# Fitting a helical minibinder to a bacterial phosphatase

The starting design is an 84-residue minibinder that lays two helices against its target, a bacterial HAD family phosphatase. All structures and binding outcomes here are predictions from a modelled interface, not measurements.

Target sequence: MIVPQLPAAVLWDMDGTLVDTEPFWFAAETELVGRFGGTWTHEQAISLVGSGLRDGARVLQQHGVRMDVEEIVAWQTEFVTDHLVAPLPWRPGALALLAAIRDAGVPTALVTMSERRMAEAVAAAVPFGAFDVVVAGDDVERPKPHPEAYLRAAELLGVDIAACVAIEDSPPGLAAAVASGAATVGVPHQAVLPEGDRWRLWRTLDGRGPEDLAAVADELRTA

Starting design: QEKYLKEVKAFFEEQFEFAKDKFEDEKEDFKDDPDFLEGRKLQFEILKLIFKELQEEEPDEDLEEKIEEAEEAIEELQELLDSQ

Predicted starting complex, target first:
């Protein structure tokens, strides 16, 4: 049996994939809209999952938040980052898989639409050190589903995007990763991701290893 | 059960409407960017597949409409890609 080649790198989405931060984002949105006399529902918050922060800020303005887009983004980032208290709510199996990837000598990037300050706080909270590269929302012009962040991560790592594996939990993120050319694993969190020919779905990261990522890459290349 | 499916449907209908609004807002600025077009097309393809799975679980006229709208968006994006 031929052992599948390990990926050139693993590109990790943050919110909902590595760490379960959605409750903090929902709390931030609810608090901010509430300060301007409005209400914010789960349905409204869910519609923003995986989207860029500036897009989300414009929606909050439409719901009565009388702040500039950049003020909203800064406020939300501060709010969520201040609520990131150890132990962070890591997704099941995320830290174990990340450690196994490091032990196999495979580079990793954190690829997120969240601001760099928050992404760095999450990366620093990983107890064994991880992520050779961080690509945050404020590092790119075009948010997911545009593939820019994933392409930038591969460029900074000095690897071919087509030899990378990306891990995502959301439709815009899944679209971005697939459009980039990376082999892509979807790991549903808040809602179901569909079966498709251009990605693979895992119910959980728990029990997964670098060999499983290599197998996904091999399957998607030979399909 | 029925409540779970209703919540999932509402969740993805909201994501779909957001994606549609974003595409309309952005397309004049990014109609010549193949990466933008491909990413947005894939997003609609993913949402369409989700609606089809939900339709198989519990047929719904609203879901049929969303599937048709997603197909229209995908076609528009493909035409823009083909014009590159």

On binder helix 1, F11, F12 and F18 cover largely nonpolar patches, while K22 pairs with target D55 and F30 rests against target R142. Helix 2 begins beside target H146, then sets L42, I46, L49 and I50 along a surface that includes target A175, V178, P194 and W199.

Each round makes one or more swaps in the reference, the best design so far. Swaps and unlabelled residues belong to the binder.

## The nonpolar faces and their edges

Round 1. F11 touches target I46 and A191, E14 grazes target E43 and S47, and F18 meets target L48, S51 and V59. Binder I46 nestles among target P171, L174, A175, P194 and W199. What follows from F11L, E14R, F18L and I46L?

Result: Predicted binding is greatly reduced, and no reliable pose emerges. Losing two aromatic rings or reshaping residue 46 may spoil the fit, but the swaps cannot be separated.

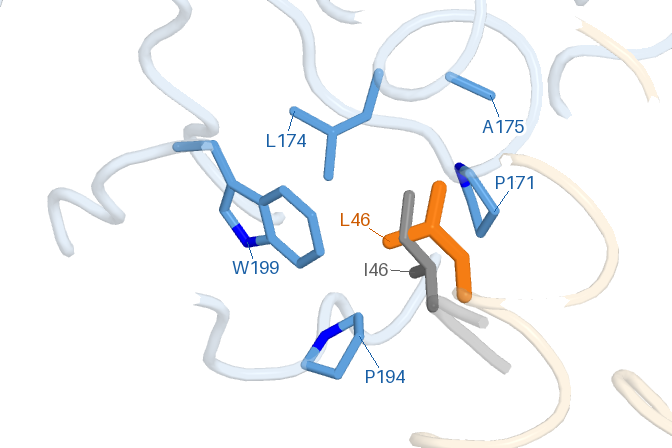
I46L among target P171, L174, A175, P194 and W199, with the old side chain gray, the new one orange and target residues blue. These views use one predicted model apiece and draw its polar contacts as dashes; the text follows the consensus of the predictions, so the two can differ.

Round 2. F36, early in helix 2, only brushes target H146. What does F36R do?

Result: The variant is predicted to bind far worse and has no dependable placement. So faint a contact explains little, though repulsion from nearby target R142 is possible.

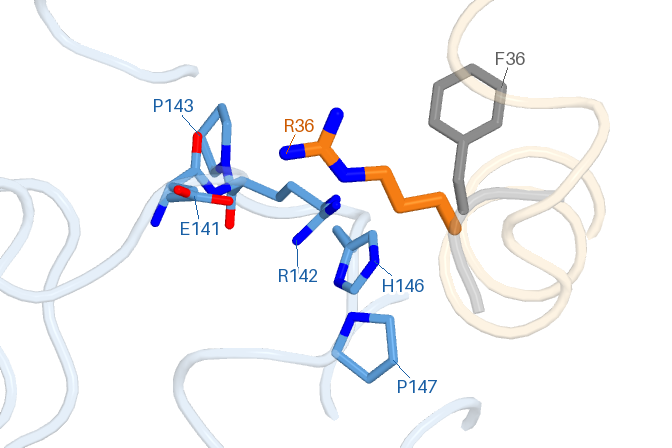
F36R, overlaid on the reference pose, near target R142, H146 and P147.

Round 3. F12 lies against target A191 and V192, and D35 against target H146 and P147. L42 meets target A175, V178, A179 and R198, beside the pocket holding binder I46. How do F12Y, D35K, L42F and I46M fare?

Result: The modelled interface deteriorates sharply, leaving the pose uncertain. Crowding along helix 2 or the reversed charge at position 35 could be responsible.

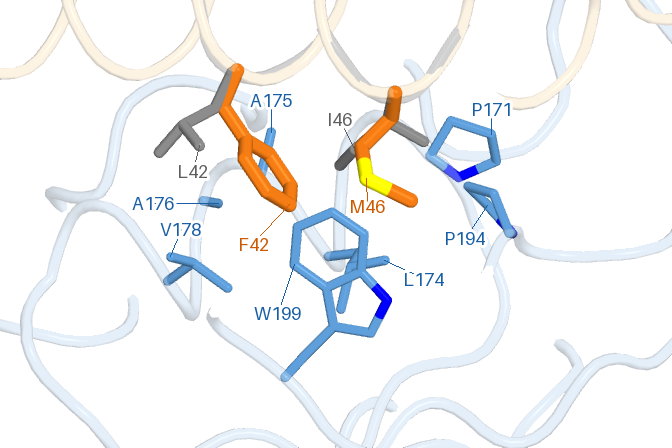
I46M and L42F, overlaid on the reference pose, by target L174, A175, V178 and W199.

## Helix 2 and its neighbours

Round 4. E38 touches target A179 and forms a salt bridge with target R198. What happens with E38D, one carbon shorter?

Result: The swap is predicted to diminish binding greatly. D38 only skims target A179, the bridge disappears, and L42 also loses target R198. Aspartate probably leaves a charge at the interface without the reach to pair it.

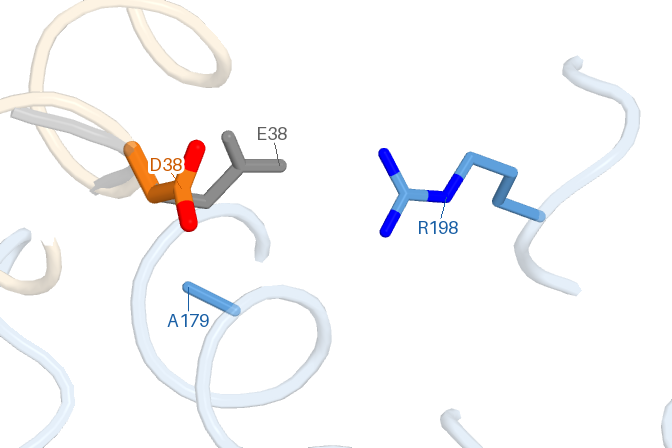
E38D beside target A179 and R198.

Round 5. K22 and E38 pair with target D55 and R198 respectively, and L42 covers the patch around target V178. E53 touches target P194 and hydrogen-bonds to the backbone of target E195. What comes of K22D, E38Q, L42M and E53L?

Result: Predicted binding is reduced. Both salt bridges go, M42 loses target A179, and L53 finds no lasting contact. D22 now faces a like charge in target D55, as does E7 in target E43, so poorer electrostatics plausibly contribute.

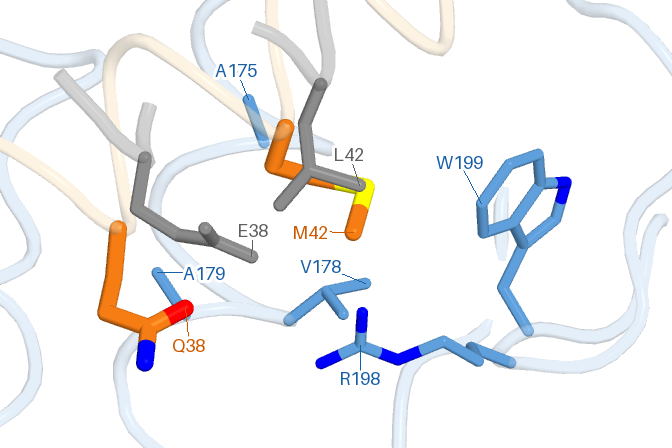
L42M and E38Q with target A175, V178, A179 and R198.

Round 6. D35 sits against target H146 and P147. How does D35S alone compare?

Result: This design is predicted to bind much worse. S35 keeps both partners, so the contacts do not explain the loss. Aspartate's charge may matter, since it generally suits the start of a helix.

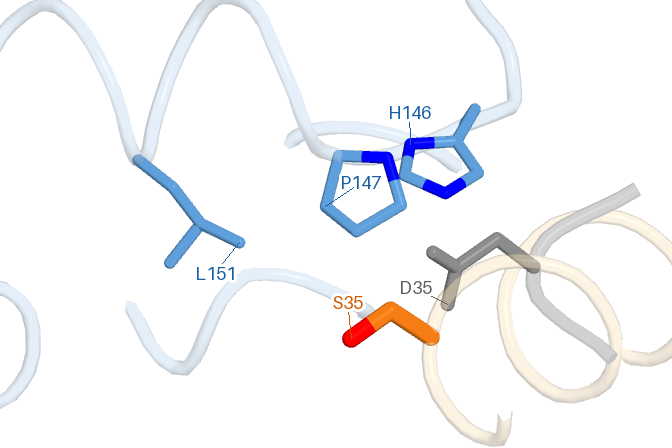
D35S near target H146, P147 and L151.

Round 7. R40 and Q43 lean on target P145, L47 has no regular partner, and E53 meets target P194 and E195. What is the effect of R40F, Q43R, L47R and E53R?

Result: Predicted binding falls steeply, with no trustworthy pose. The new arginines may put too much bulk and positive charge along helix 2, though none is tested alone.

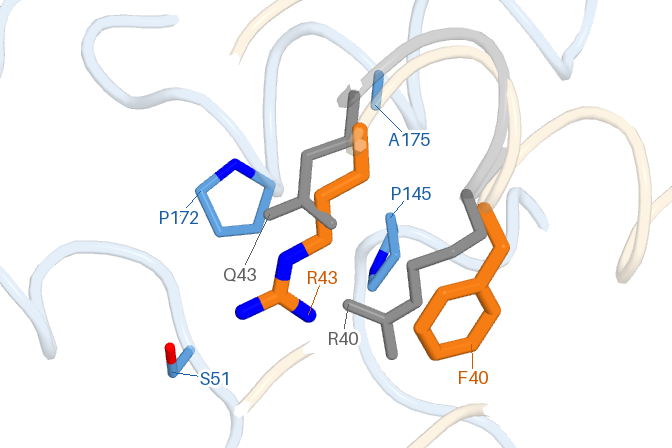
Q43R and R40F with target S51, P145, P172 and A175.

Round 8. I50 rests on target P194. What does removing a methyl group through I50V do?

Result: The modelled interface deteriorates markedly. V50 still touches target P194, so the partners alone give no explanation. The smaller side chain may fill the space less snugly.

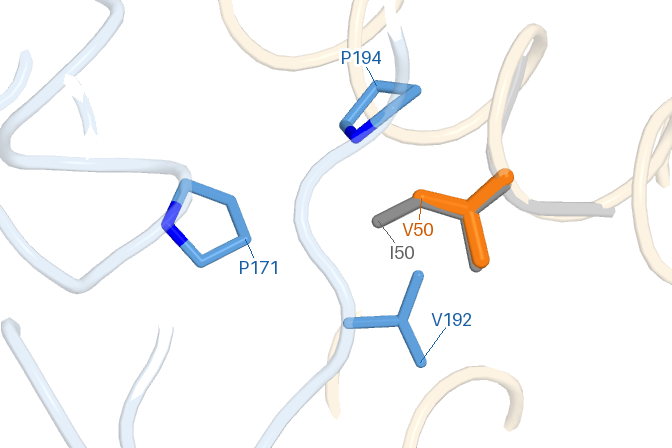
I50V beside target P171, V192 and P194.

## Helix 1 and the target loops

Round 9. F30 lies against target R142. How does the design respond to F30T?

Result: Predicted binding is strongly reduced. T30 scarcely reaches target R142, and L42 loses target R198, although F36 settles against target H146. Threonine is probably too short to cover the arginine.

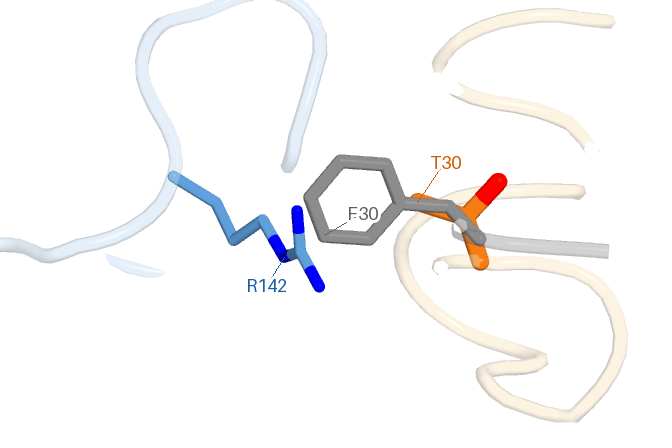
F30T next to target R142.

Round 10. R40, on helix 2, contacts target P145. What changes with R40L?

Result: Predicted binding is essentially unchanged, and the starting design remains the reference. L40 only grazes the proline, Q43 gains target P172, and K22 packs less closely with target D55. The arginine appears dispensable.

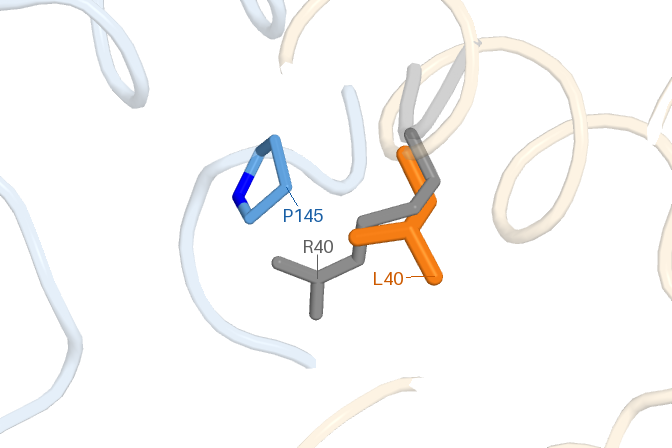
R40L next to target P145.

Round 11. The ring of F11 touches target I46 and A191. What happens when F11E puts an acid there?

Result: The swap is predicted to boost binding, and this design becomes the reference. E11 keeps target I46 and trades target A191 for target E43. V8 gains target V192, F12 gains target P171, and E26 no longer sits close to target D55. Because E11 itself meets another acid, the benefit may come from helix 1 settling differently rather than from charge pairing.

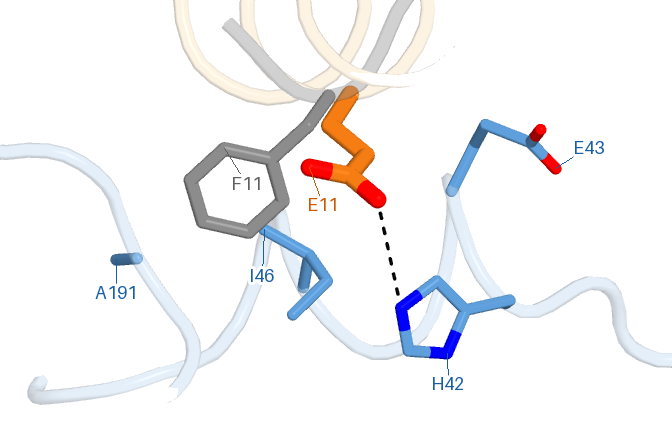
F11E among target H42, E43, I46 and A191.

Round 12. E7 skims target E43, F30 covers target R142, and D33, in the binder's loop, hydrogen-bonds to target H146. L42 occupies the patch around target V178. What do E7H, F30A, D33Y and L42F produce?

Result: The modelled interface deteriorates severely. H7 hydrogen-bonds to target E43 and F42 keeps leucine's partners, but A30 loses contact and Y33 lacks the hydrogen bond. D35 also loses target P147, and E38 its salt bridge. These losses seem to outweigh the gains, which include new contacts from Q15 and F36.

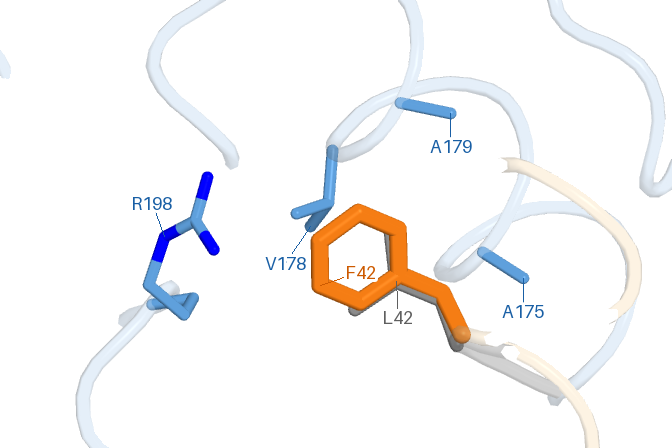
L42F against target A175, V178, A179 and R198.

Round 13. K22 pairs with target D55 but lies near positively charged target R58. D33 bonds to target H146, L42 sits by target V178, and E53 meets target P194 and E195. How do K22R, D33N, L42F and E53I compare?

Result: The variant is predicted to bind far worse and cannot be placed reliably. L42F recurs in three large losses, suggesting that a ring fits poorly here, but other swaps always accompany it.

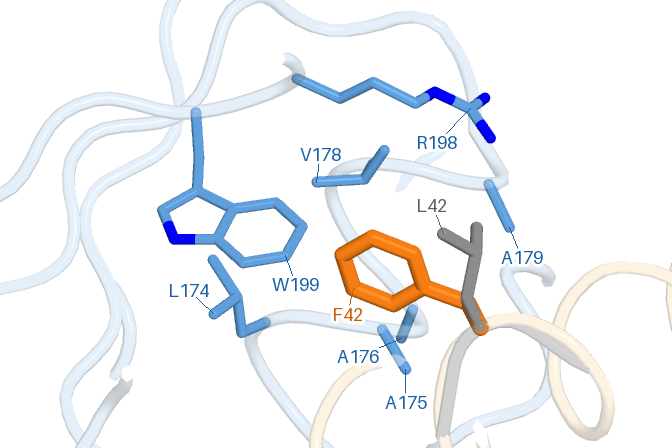
L42F, overlaid on the reference pose, near target A175, V178, R198 and W199.

Round 14. F12 touches target P171, A191 and V192, while K22 lies near target D55 and R58. F30 covers target R142, and E53 meets target P194 and E195. What follows from F12I, K22I, F30H and E53D?

Result: The modelled interface improves, and all four swaps join F11E in the reference. H30 stays against target R142 and adds a hydrogen bond to it, while I22 touches target D55 without a salt bridge. I12 and D53 only brush target V192 and P194 respectively. F18 gains target S47 and I50 gains target V192, although E26 again approaches target D55. The new bond, the added packing or relief from repulsion by target R58 could each help.

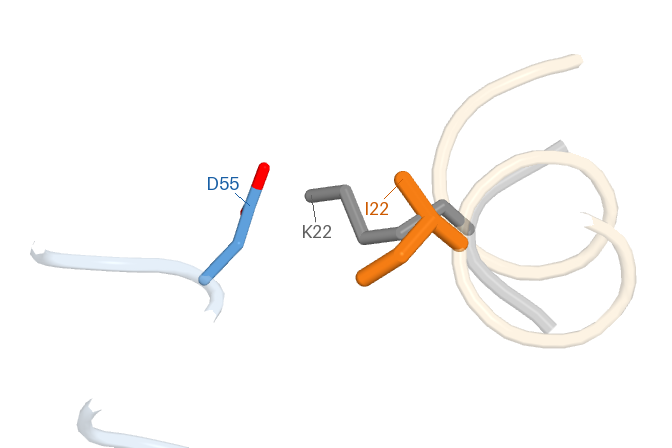
K22I beside target D55.

## The polar rim

Round 15. E7 now has no consistent target contact. What does reversing its charge through E7K do?

Result: Predicted binding holds about level, so the reference stays. K7 grazes target H42 and E11 gains packing there, while H30 packs less closely with target R142. Position 7 seems too peripheral to matter much.

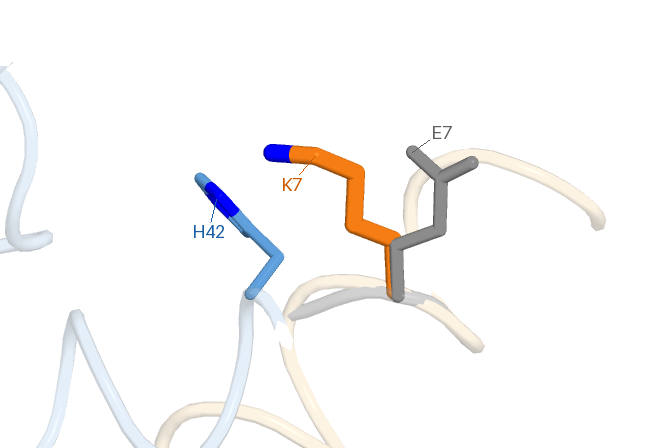
E7K near target H42.

Round 16. E14 touches target E43, E26 lies near target D55, and R40 meets target P145. L42 spans target A175, V178, A179 and R198. What comes of E14A, E26N, R40A and L42T?

Result: The modelled interface is about as good as before, and the swaps are not kept. Both alanines make only faint contact, N26 has no stable partner, and V8 loses target V192. T42 retains target A175 and V178 and hydrogen-bonds to target R198, which also pairs with E45. New polar contacts and less repulsion may offset the lost packing.

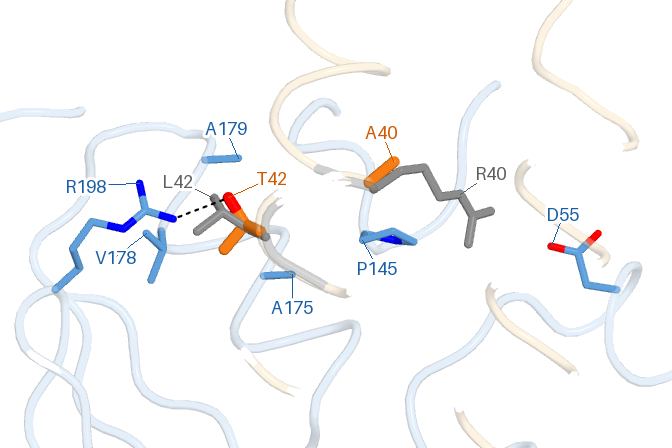
L42T and R40A with target P145, A175, V178 and R198.

Round 17. H30 bonds to target R142, E38 pairs with target R198, Q43 touches target P145, and D53 skims target P194. How do H30L, E38I, Q43L and D53Y fare?

Result: Predicted binding is about the same, leaving the reference in place. L30 and I38 rest on target R142 and A179 respectively, without the polar bonds, and Y53 has no lasting contact. L43 reaches target P145, P171 and P172. Nonpolar packing may compensate for the missing bonds.

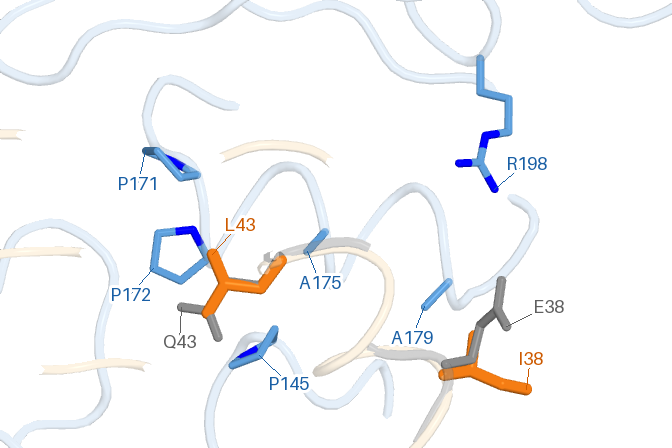
Q43L and E38I with target P145, P171, P172, A179 and R198.

Round 18. Q43 lies against target P145. What does Q43L do by itself?

Result: Predicted binding is effectively unchanged, and the swap is not carried forward. L43 again adds target P171 and P172, so touching more residues need not improve a modelled interface.

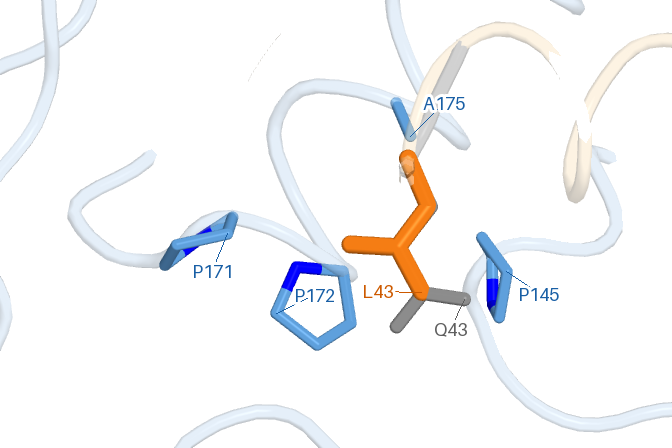
Q43L among target P145, P171, P172 and A175.

## The whole interface

The best design comes from round 14 and carries F11E, F12I, K22I, F30H and E53D. It is predicted to bind far better than the start, with a confidently modelled interface.

Final design: QEKYLKEVKAEIEEQFEFAKDIFEDEKEDHKDDPDFLEGRKLQFEILKLIFKDLQEEEPDEDLEEKIEEAEEAIEELQELLDSQ

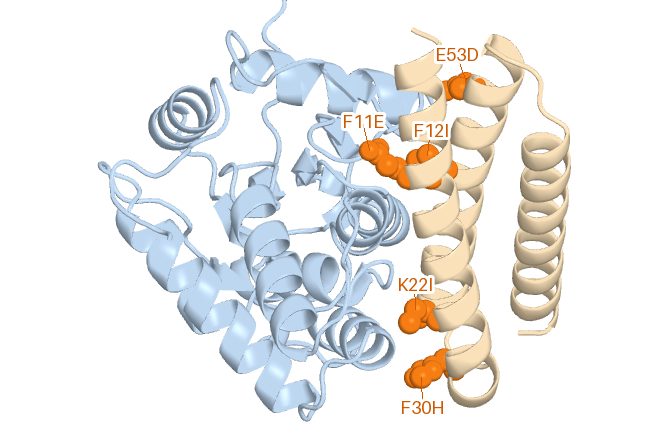
The final complex, with the target pale blue, the binder pale orange and side chains that differ from the start as orange spheres.

On helix 2, the predictions favor a nonpolar stripe of L42, I46, L49 and I50 over the surface around target A175, P194 and W199. Single swaps support isoleucine over valine at 50, aspartate over serine at 35, phenylalanine over arginine at 36, and glutamate over aspartate at 38. Within combinations, isoleucine is tolerated at 38 and threonine at 42, so the E38 salt bridge is not indispensable.

On helix 1, they favor glutamate at 11, which in the final model hydrogen-bonds to target H42, and a side chain at 30 long enough to lie against target R142, such as histidine, phenylalanine or leucine. F18 supplies broad packing, and D33 in the following loop bonds to target H146. I12, I22, H30 and D53 are supported only as a group, while positions 7, 40 and 43 allow some variation.

The predictions argue against shortening residues 30, 38 or 50 to threonine, aspartate or valine respectively. Less certainly, because the evidence comes from combined swaps, they also disfavor a ring at 42, an acid at 22 facing target D55, and several added arginines along helix 2.